Interviewer: A binder to this site on dTDP-fucosamine acetyltransferase faces a mixed surface, where leucines that favor burial lie among arginines and a lysine that favor water or an opposite charge.

The target sequence is: MSATHDQTSIRTATPDDVSAMLTFDAYASTDARRGQFLGESVDQQQCQVAVQSGVVIGYVVLTYSFFDYGFINLVVVAPGYQRQGIARRLLLAAEARCTTQKLFISTNQSNLPSRRLILKAGFEPSGVIENLDEQDPELVYFKRIR

The starting minibinder, 67 residues long, is: QRISDLPVKDPAIYDEFQGKAKDMDEALEDYRSGEITAAQFRVLLDFMNERFPEYADQLEQFGRSLQ

Here is the predicted structure of the unmutated complex.
């Protein structure tokens, strides 16, 4: 049924989208820096949103602060809309906007859904950062896009 | 033939296994459909073996069939 069909669109976020983004972002309730980061990212046009039936249901943030290369900082999809290919569409939209020939993304080792998504999107392992979270290292992934 | 169908008892201490096994079923489907390679699936399966070593023999049945 349903939400998996062509009713979802992806566009550049505007400041009006930030409050909706925060409503489904689990970390925003425990870390005020997340809301500030999202607002700044939107103001710098570094954020795209997925919209379904006029409702923001996901977002992606692409920055260039990782050794001056594109880095997908966040990909978030509202819980009721997961497993519908929306996160992959957000990754592809960020890739299409990336201005560098190399693109990076990272996730925790234990986050199998994210690791699966990243591999499926054609990224390959590119390093490990220990000590950000106890016993759950950050895996860095790489894709050459041009 | 899913990883979440493995005969694992369901006490509270095994809730993590079922959650991860369901995630791995999605990865298994991607491999069977050609969206990821056998090597990519193996990397994900290695996490399961490391986290749940007491189920490694059962998990490896899914790894050995990749070739």
């Amino acid at each position: 049924m349903s939400a998996t069909h062509d009713q979802t669109s992806i566009r550049t976020a505007t400041p009006d989208d930030v409050s909706a983004m925060l409503t489904f972002d689990a970390y925003a309730s425990t870390d005020a820096r997340r809301g500030q980061f999202l607002g700044e990212s939107v103001d710098q046009q570094q954020c795209q949103v997925a919209v379904q039936s006029g409702v923001v249901i996901g977002y992606v943030v692409l920055t260039y602060s990782f050794f001056d290369y594109g880095f997908i900082n966040l990909v978030v999809v509202a819980p009721g809309y997961q497993r519908q290919g929306i996160a992959r569409r957000l990754l592809l939209a960020a890739e299409a906007r990336c201005t560098t020939q190399k693109l990076f993304i990272s996730t925790n080792q234990s986050n199998l859904p994210s690791r699966r998504l990243i591999l499926k999107a054609g990224f390959e392992p590119s390093g490990v950062i220990e000590n950000l979270d106890e016993q759950d290292p950050e895996l860095v992934y790489f894709k050459r896009i041009r | 033939q899913r990883i979440s169908d493995l005969p694992v008892k369901d006490p509270a201490i095994y809730d993590e296994f079922q959650g991860k096994a369901k995630d791995m079923d999605e990865a298994l489907e991607d491999y069977r459909s050609g969206e990821i390679t056998a090597a990519q699936f193996r990397v994900l399966l290695d996490f399961m073996n490391e986290r749940f070593p007491e189920y490694a023999d059962q998990l490896e049945q899914f790894g050995r069939s990749l070739q």

What kind of evidence do we have?

Designer: All the structures and binding effects here come from computation, with nothing measured. Each variant is made from the current lead, initially the starting design, and compared with it.

Interviewer: What does K to E at position 20 do?

Designer: In the binder's first helix, K20 hydrogen bonds to the backbone of target S110 and rests against target L112. The substitution is predicted to be very harmful, and no reliable bound structure emerges. Glutamate cannot donate a hydrogen bond as lysine does, which may explain the loss.

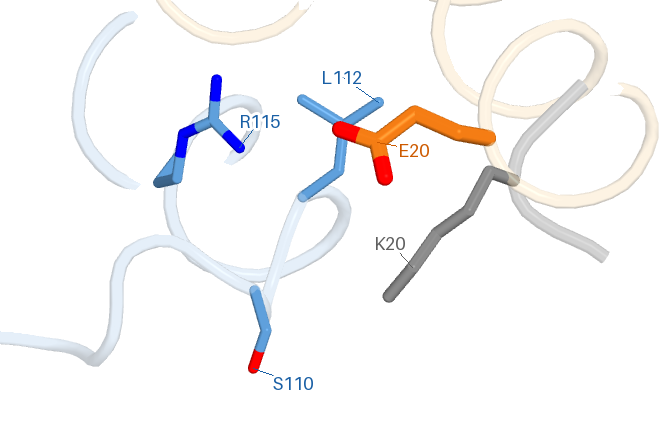
K to E at position 20 beside target S110, L112 and R115, with the old side chain gray, the new one orange and target residues blue. The close-ups each come from a single predicted structure, whose polar contacts are dashed; a bond that most other predictions lack is treated as absent in the text.

Interviewer: How about E to D at position 26 together with E to S at position 54?

Designer: Binder E26, in the first helix, forms salt bridges with target R83 and R116, and also meets R116 through packing and a backbone hydrogen bond. E54, in the third helix, has no steady target contact. Predicted affinity increases, and this variant becomes the current lead. D26 keeps only the R83 bridge and the R116 packing, while S54 stays off the target. The contacts don't explain the gain, and neither substitution can be credited alone.

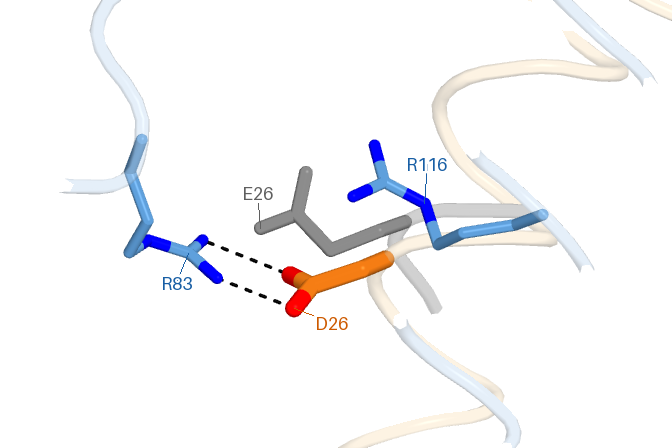
E to D at position 26, with target R83 and R116.

Interviewer: And K to S at position 20 with D to N at position 26?

Designer: Binder K20 holds target S110 and L112, while D26 pairs with target R83 and lies against R116. Predicted affinity decreases sharply. S20 only grazes L112, and N26 keeps its packing without the salt bridge. Target R116 also gains packing from binder D30 and loses it from L44. Either lost polar contact could contribute, but their effects can't be separated.

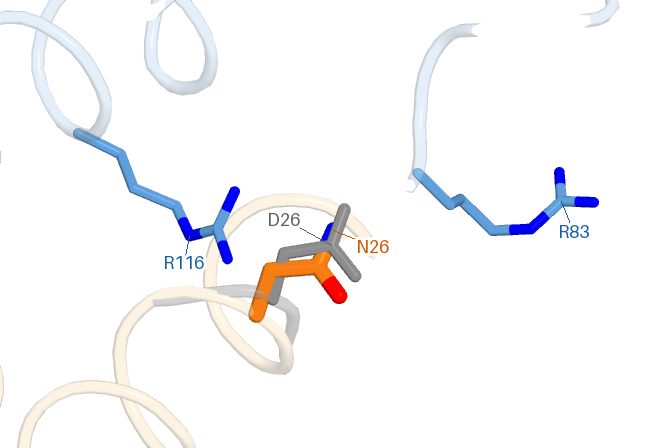
D to N at position 26, with target R83 and R116.

Interviewer: What happens with N to I at position 49?

Designer: N49 sits in the binder's second helix and makes no lasting contact with the target. The substitution is predicted to be beneficial and joins the current lead. I49 makes no lasting contact either, so the interface offers no explanation. Isoleucine suits a helix better than asparagine and might steady the fold.

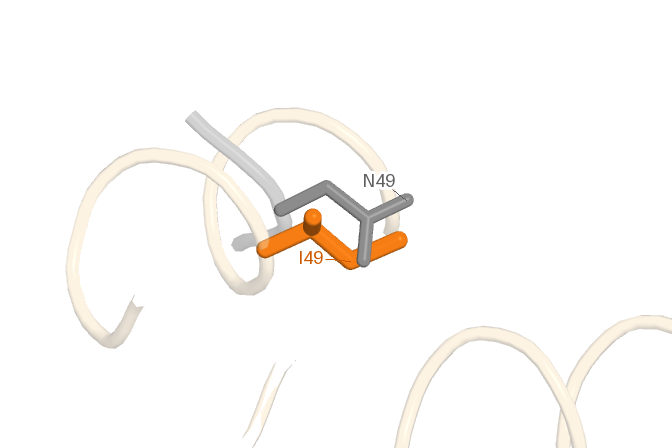
N to I at position 49, with no target residue near enough to draw.

Interviewer: What about D to V at position 30?

Designer: From the first helix, binder D30 forms salt bridges with target R116 and K120, and packs against the latter. Valine is predicted to be strongly deleterious, leaving no dependable binding arrangement. It probably strands two positive charges beside a group that cannot pair with either.

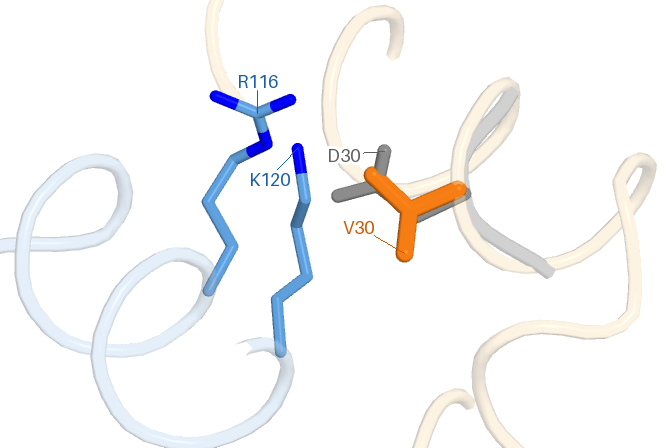
D to V at position 30, laid onto the earlier design's pose, with target R116 and K120.

Interviewer: And D to Q at position 30?

Designer: This replaces the same aspartate between target R116 and K120. Again predicted affinity decreases greatly, and the binder can't be placed with confidence. Glutamine is polar but longer and uncharged, so the two results suggest that the negative charge matters, perhaps along with aspartate's short reach.

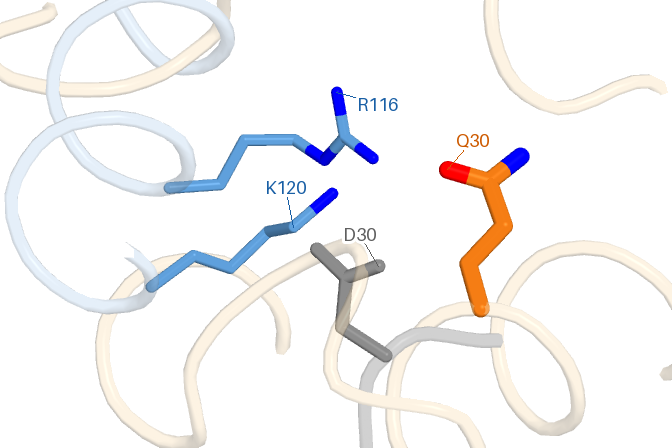
D to Q at position 30, laid onto the earlier design's pose, with target R116 and K120.

Interviewer: How does D to R at position 26 fare?

Designer: Binder D26 bridges to target R83 and leans on R116. Arginine is predicted to be harmful. It packs against both target arginines, and its backbone hydrogen bonds to R116, but binder L44 loses touch with R116. The new positive charge also sits close to R83, and that repulsion likely outweighs the added contacts.

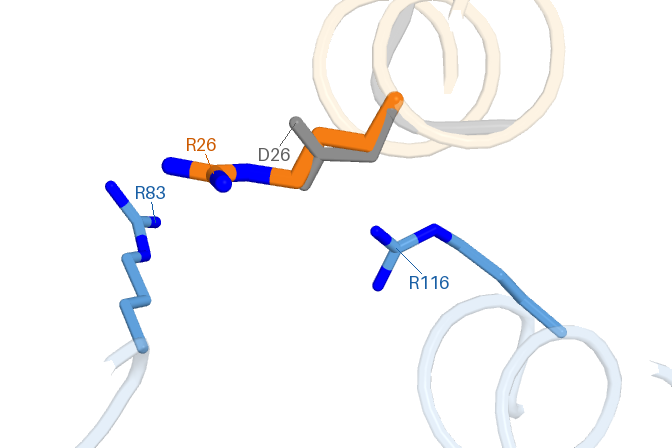
D to R at position 26, with target R83 and R116.

Interviewer: What does F to Q at position 47 do?

Designer: F47, in the binder's second helix, lies across target Q109, S110 and L112. The substitution is predicted to be very harmful. No trustworthy complex results, plausibly because a flexible, polar side chain can't replace the broad ring covering the target's leucine and neighboring loop.

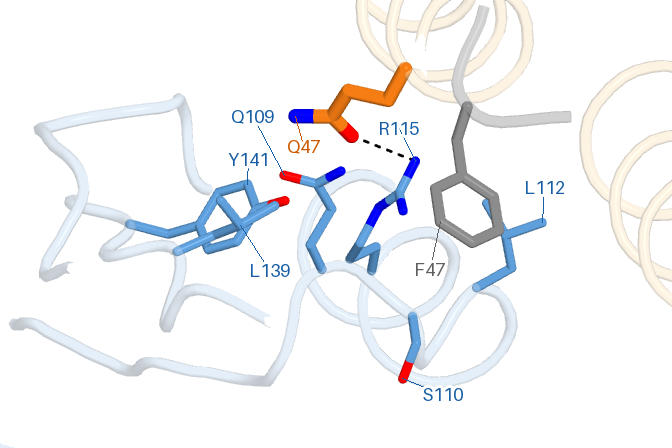
F to Q at position 47, with target residues including Q109, S110 and L112.

Interviewer: And D to P at position 26?

Designer: The aspartate's partners are still target R83 and R116. With proline, predicted affinity decreases. P26 touches R116 but offers R83 no salt bridge, and binder E35 loses its bridge to target R88. The missing charge is a likely cause, and proline may also distort the helix.

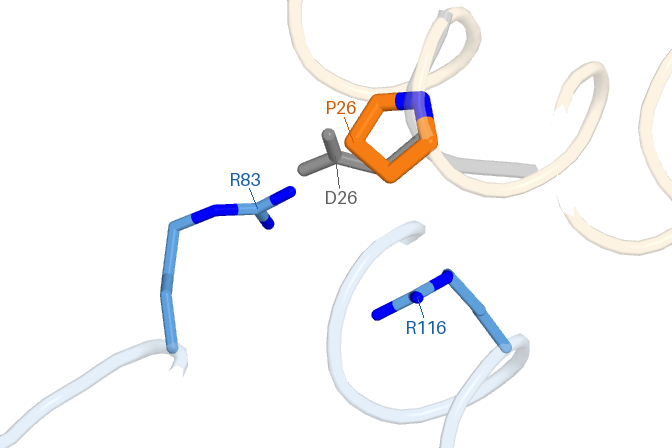
D to P at position 26, with target R83 and R116.

Interviewer: How about F to N at position 47?

Designer: This removes the ring from target Q109, S110 and L112, and is predicted to be strongly deleterious. The bound position becomes uncertain. Like glutamine, asparagine presumably supplies too little nonpolar surface, though these two amides can't tell us whether the side chain has to be aromatic.

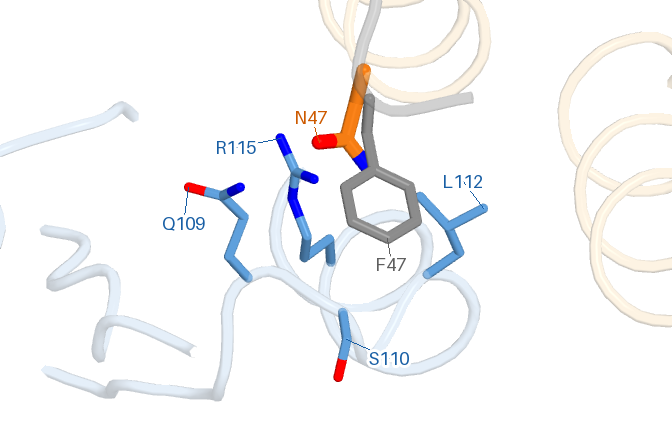
F to N at position 47, with target Q109, S110, L112 and R115.

Interviewer: What happens with L to V at position 44?

Designer: In the current lead, L44 reaches from the second helix to target L112, R115, R116 and L119. Predicted affinity decreases steeply, with no convincing pose. Valine is also hydrophobic, but being a carbon shorter, it may not reach between the two target leucines.

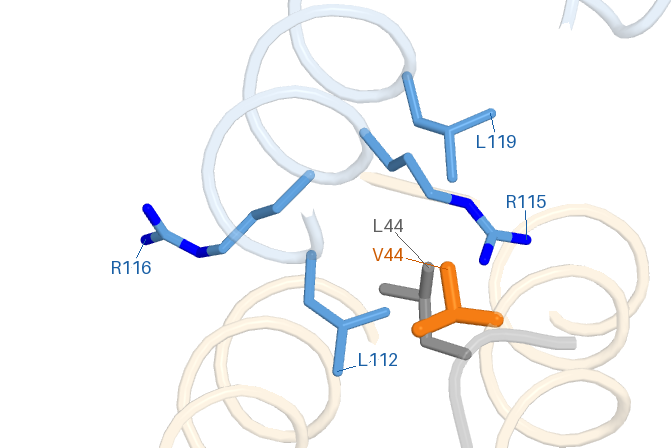
L to V at position 44, with target L112, R115, R116 and L119.

Interviewer: And L to W at position 44?

Designer: The leucine nestles among those same target leucines and arginines. Tryptophan is predicted to be very harmful too, and gives no reliable complex. Its double ring is probably too bulky for the space.

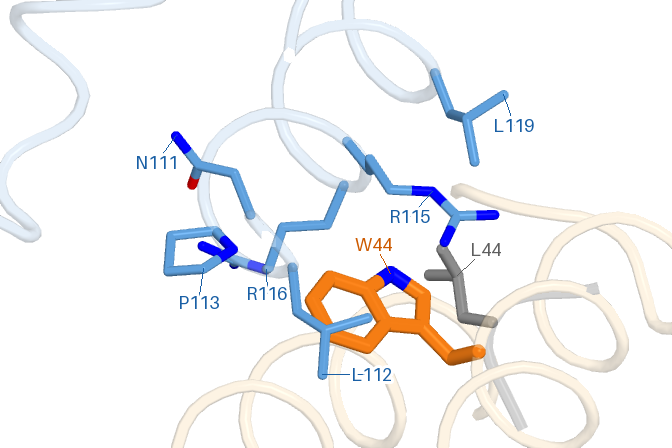
L to W at position 44, laid onto the earlier design's pose, with target residues including L112, R115, R116 and L119.

Interviewer: What about V to G at position 43 with L to R at position 44?

Designer: Binder V43, in the second helix, just brushes target R115, beside L44 and its patch around target L112 and L119. The pair is predicted to be severely deleterious, and no binding mode is clear. Arginine would bring positive charge near target R115 and R116, and glycine could loosen the helix, but the variant doesn't isolate either effect.

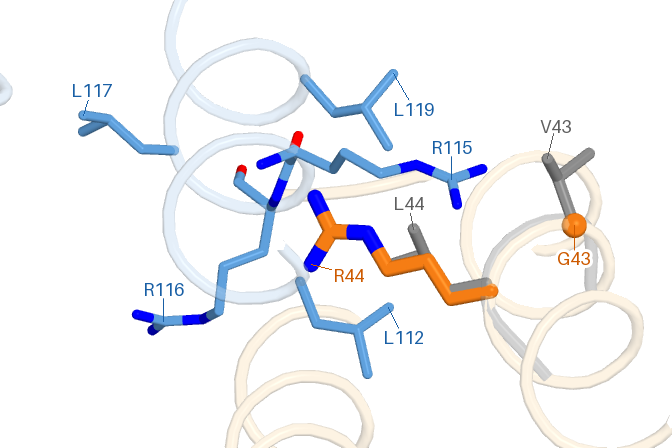
L to R at position 44 and V to G at position 43, laid onto the earlier design's pose, with target residues including L112, R115, R116 and L119.

Interviewer: How does E to L at position 35 fare?

Designer: E35, in a binder loop, forms a salt bridge with target R88 and rests on target K120. Leucine is predicted to be harmful. It keeps the K120 packing but loses the bridge, which suggests that the charge contributes something nonpolar contact can't supply.

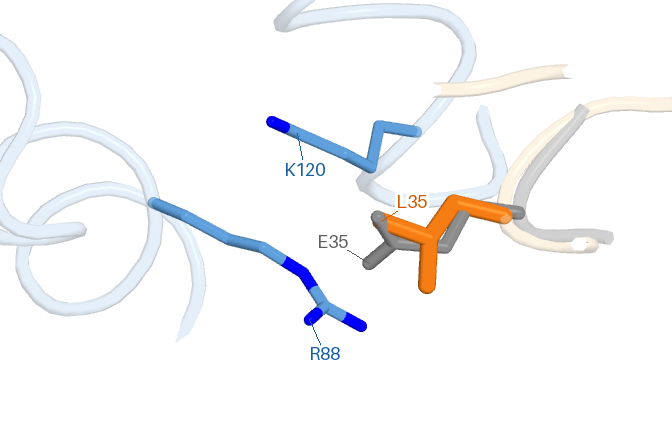
E to L at position 35, with target R88 and K120.

Interviewer: And L to I at position 44?

Designer: Leucine here touches target L112, R115, R116 and L119. Predicted affinity decreases markedly, and I44 retains only L119. The two side chains have the same atoms, but isoleucine branches closer to the backbone. Taken with valine and tryptophan, this points to shape mattering as well as hydrophobicity.

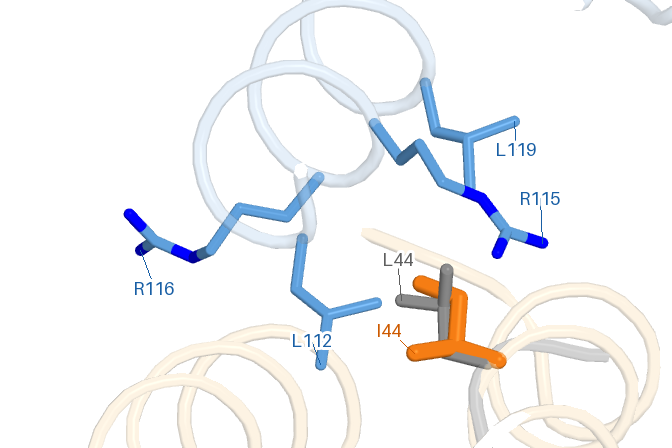
L to I at position 44, with target L112, R115, R116 and L119.

Interviewer: What does V to S at position 43 do?

Designer: Binder V43 has only a glancing contact with target R115. Serine is predicted to be helpful and is carried into the current lead. The backbone of S43 now hydrogen bonds to R115, perhaps because a smaller side chain lets the arginine approach.

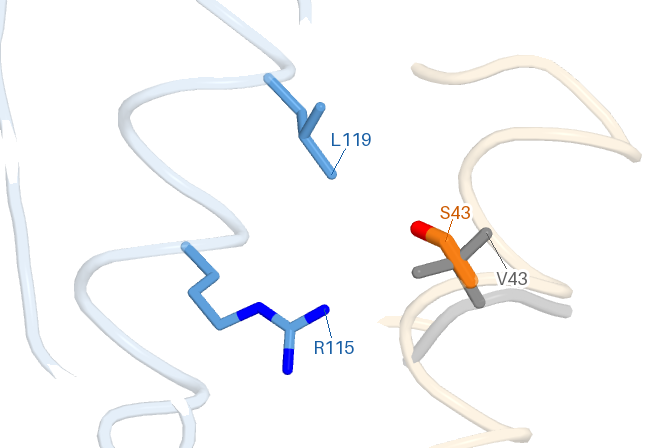
V to S at position 43, with target R115 and L119.

Interviewer: How about Y to Q at position 55?

Designer: Y55, in the binder's third helix, has no persistent partner on the target. Predicted affinity increases, so the current lead takes on this substitution. Q55 has no such partner either, and the contacts leave the gain unexplained.

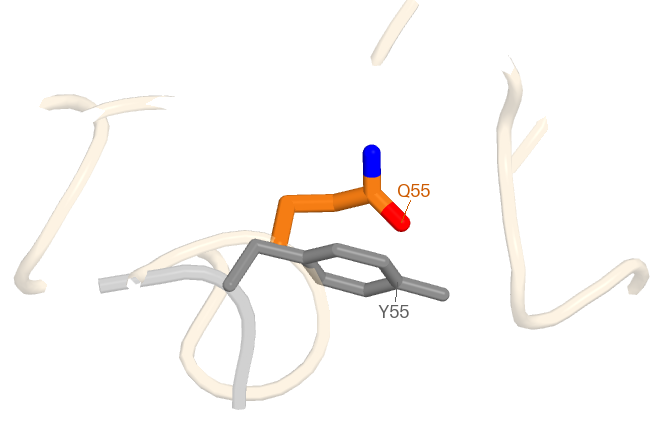
Y to Q at position 55, with no target residue near enough to draw.

Interviewer: What happens with Q to V at position 40?

Designer: Q40, in the binder's second helix, lies against target L119. The substitution is predicted to be deleterious. V40 still touches L119, but binder I36 and L44 no longer do, and L44 picks up target R116. Binder E35 also loses its bridge to target R88. The short, branched valine may shift how this whole region sits.

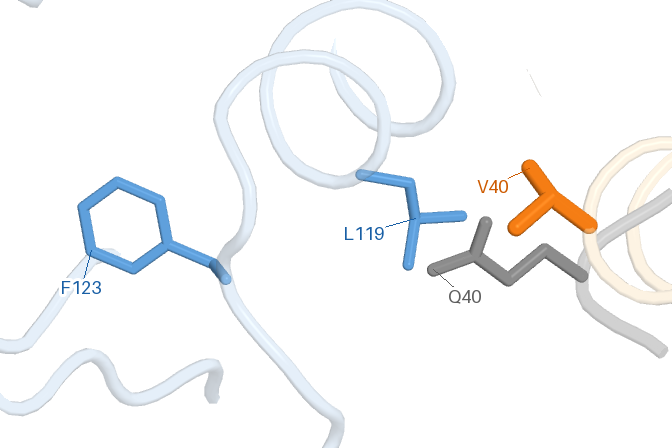
Q to V at position 40, with target L119 and F123.

Interviewer: And D to F at position 23?

Designer: D23, in the binder's first helix, packs against target L112 and P113. Phenylalanine is predicted to be very harmful. It keeps only P113, while binder K20 and S43 lose their hydrogen bonds to the target and L44 loses target L112. The large ring probably pushes the surfaces out of alignment.

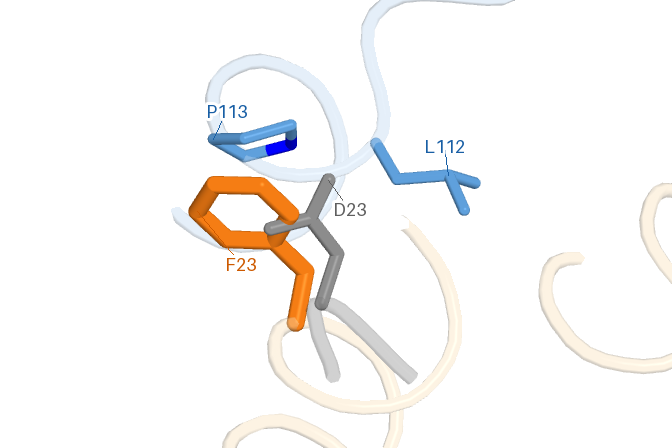
D to F at position 23, with target L112 and P113.

Interviewer: Which design is best overall?

Designer: It carries E to D at position 26, V to S at position 43, N to I at position 49, E to S at position 54 and Y to Q at position 55. Its predicted binding is far better than that of the starting design, and its interface is modelled with confidence.

Its sequence is: QRISDLPVKDPAIYDEFQGKAKDMDDALEDYRSGEITAAQFRSLLDFMIERFPSQADQLEQFGRSLQ

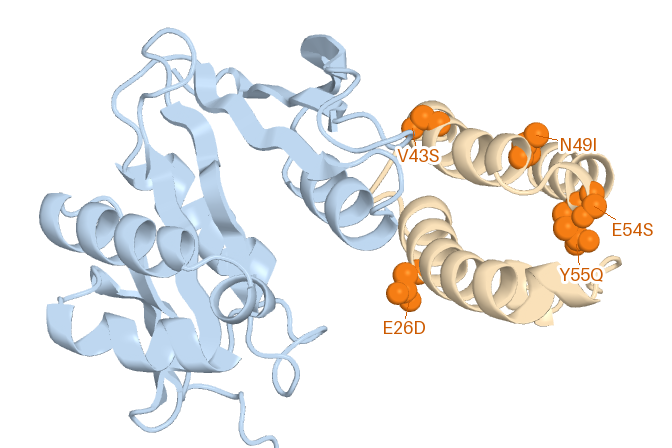
The whole final complex, with the target pale blue, the binder pale orange and side chains that differ from the start as orange spheres.

Interviewer: So what does this target want from a binder?

Designer: The predictions favor a closely fitted nonpolar center over target L112 and L119. That means leucine at binder position 44 and phenylalanine at 47, supported by M24, I36 and Q40. Beside it, they favor acidic residues facing the target's positive charges: binder D26 with R83, D30 with R116 and K120, and E35 with R88 and K120. They also favor lysine at 20 to reach the backbone of target S110, a compact aspartate at 23, and a small serine at 43 next to target R115. Positions without steady contacts, such as 49 and 55, can matter too.

They argue against removing or reversing those interface charges, replacing the ring at 47 with a polar amide, putting valine at 40 or adding bulk at 23. At position 44, even leucine's closest relatives are predicted to be very harmful.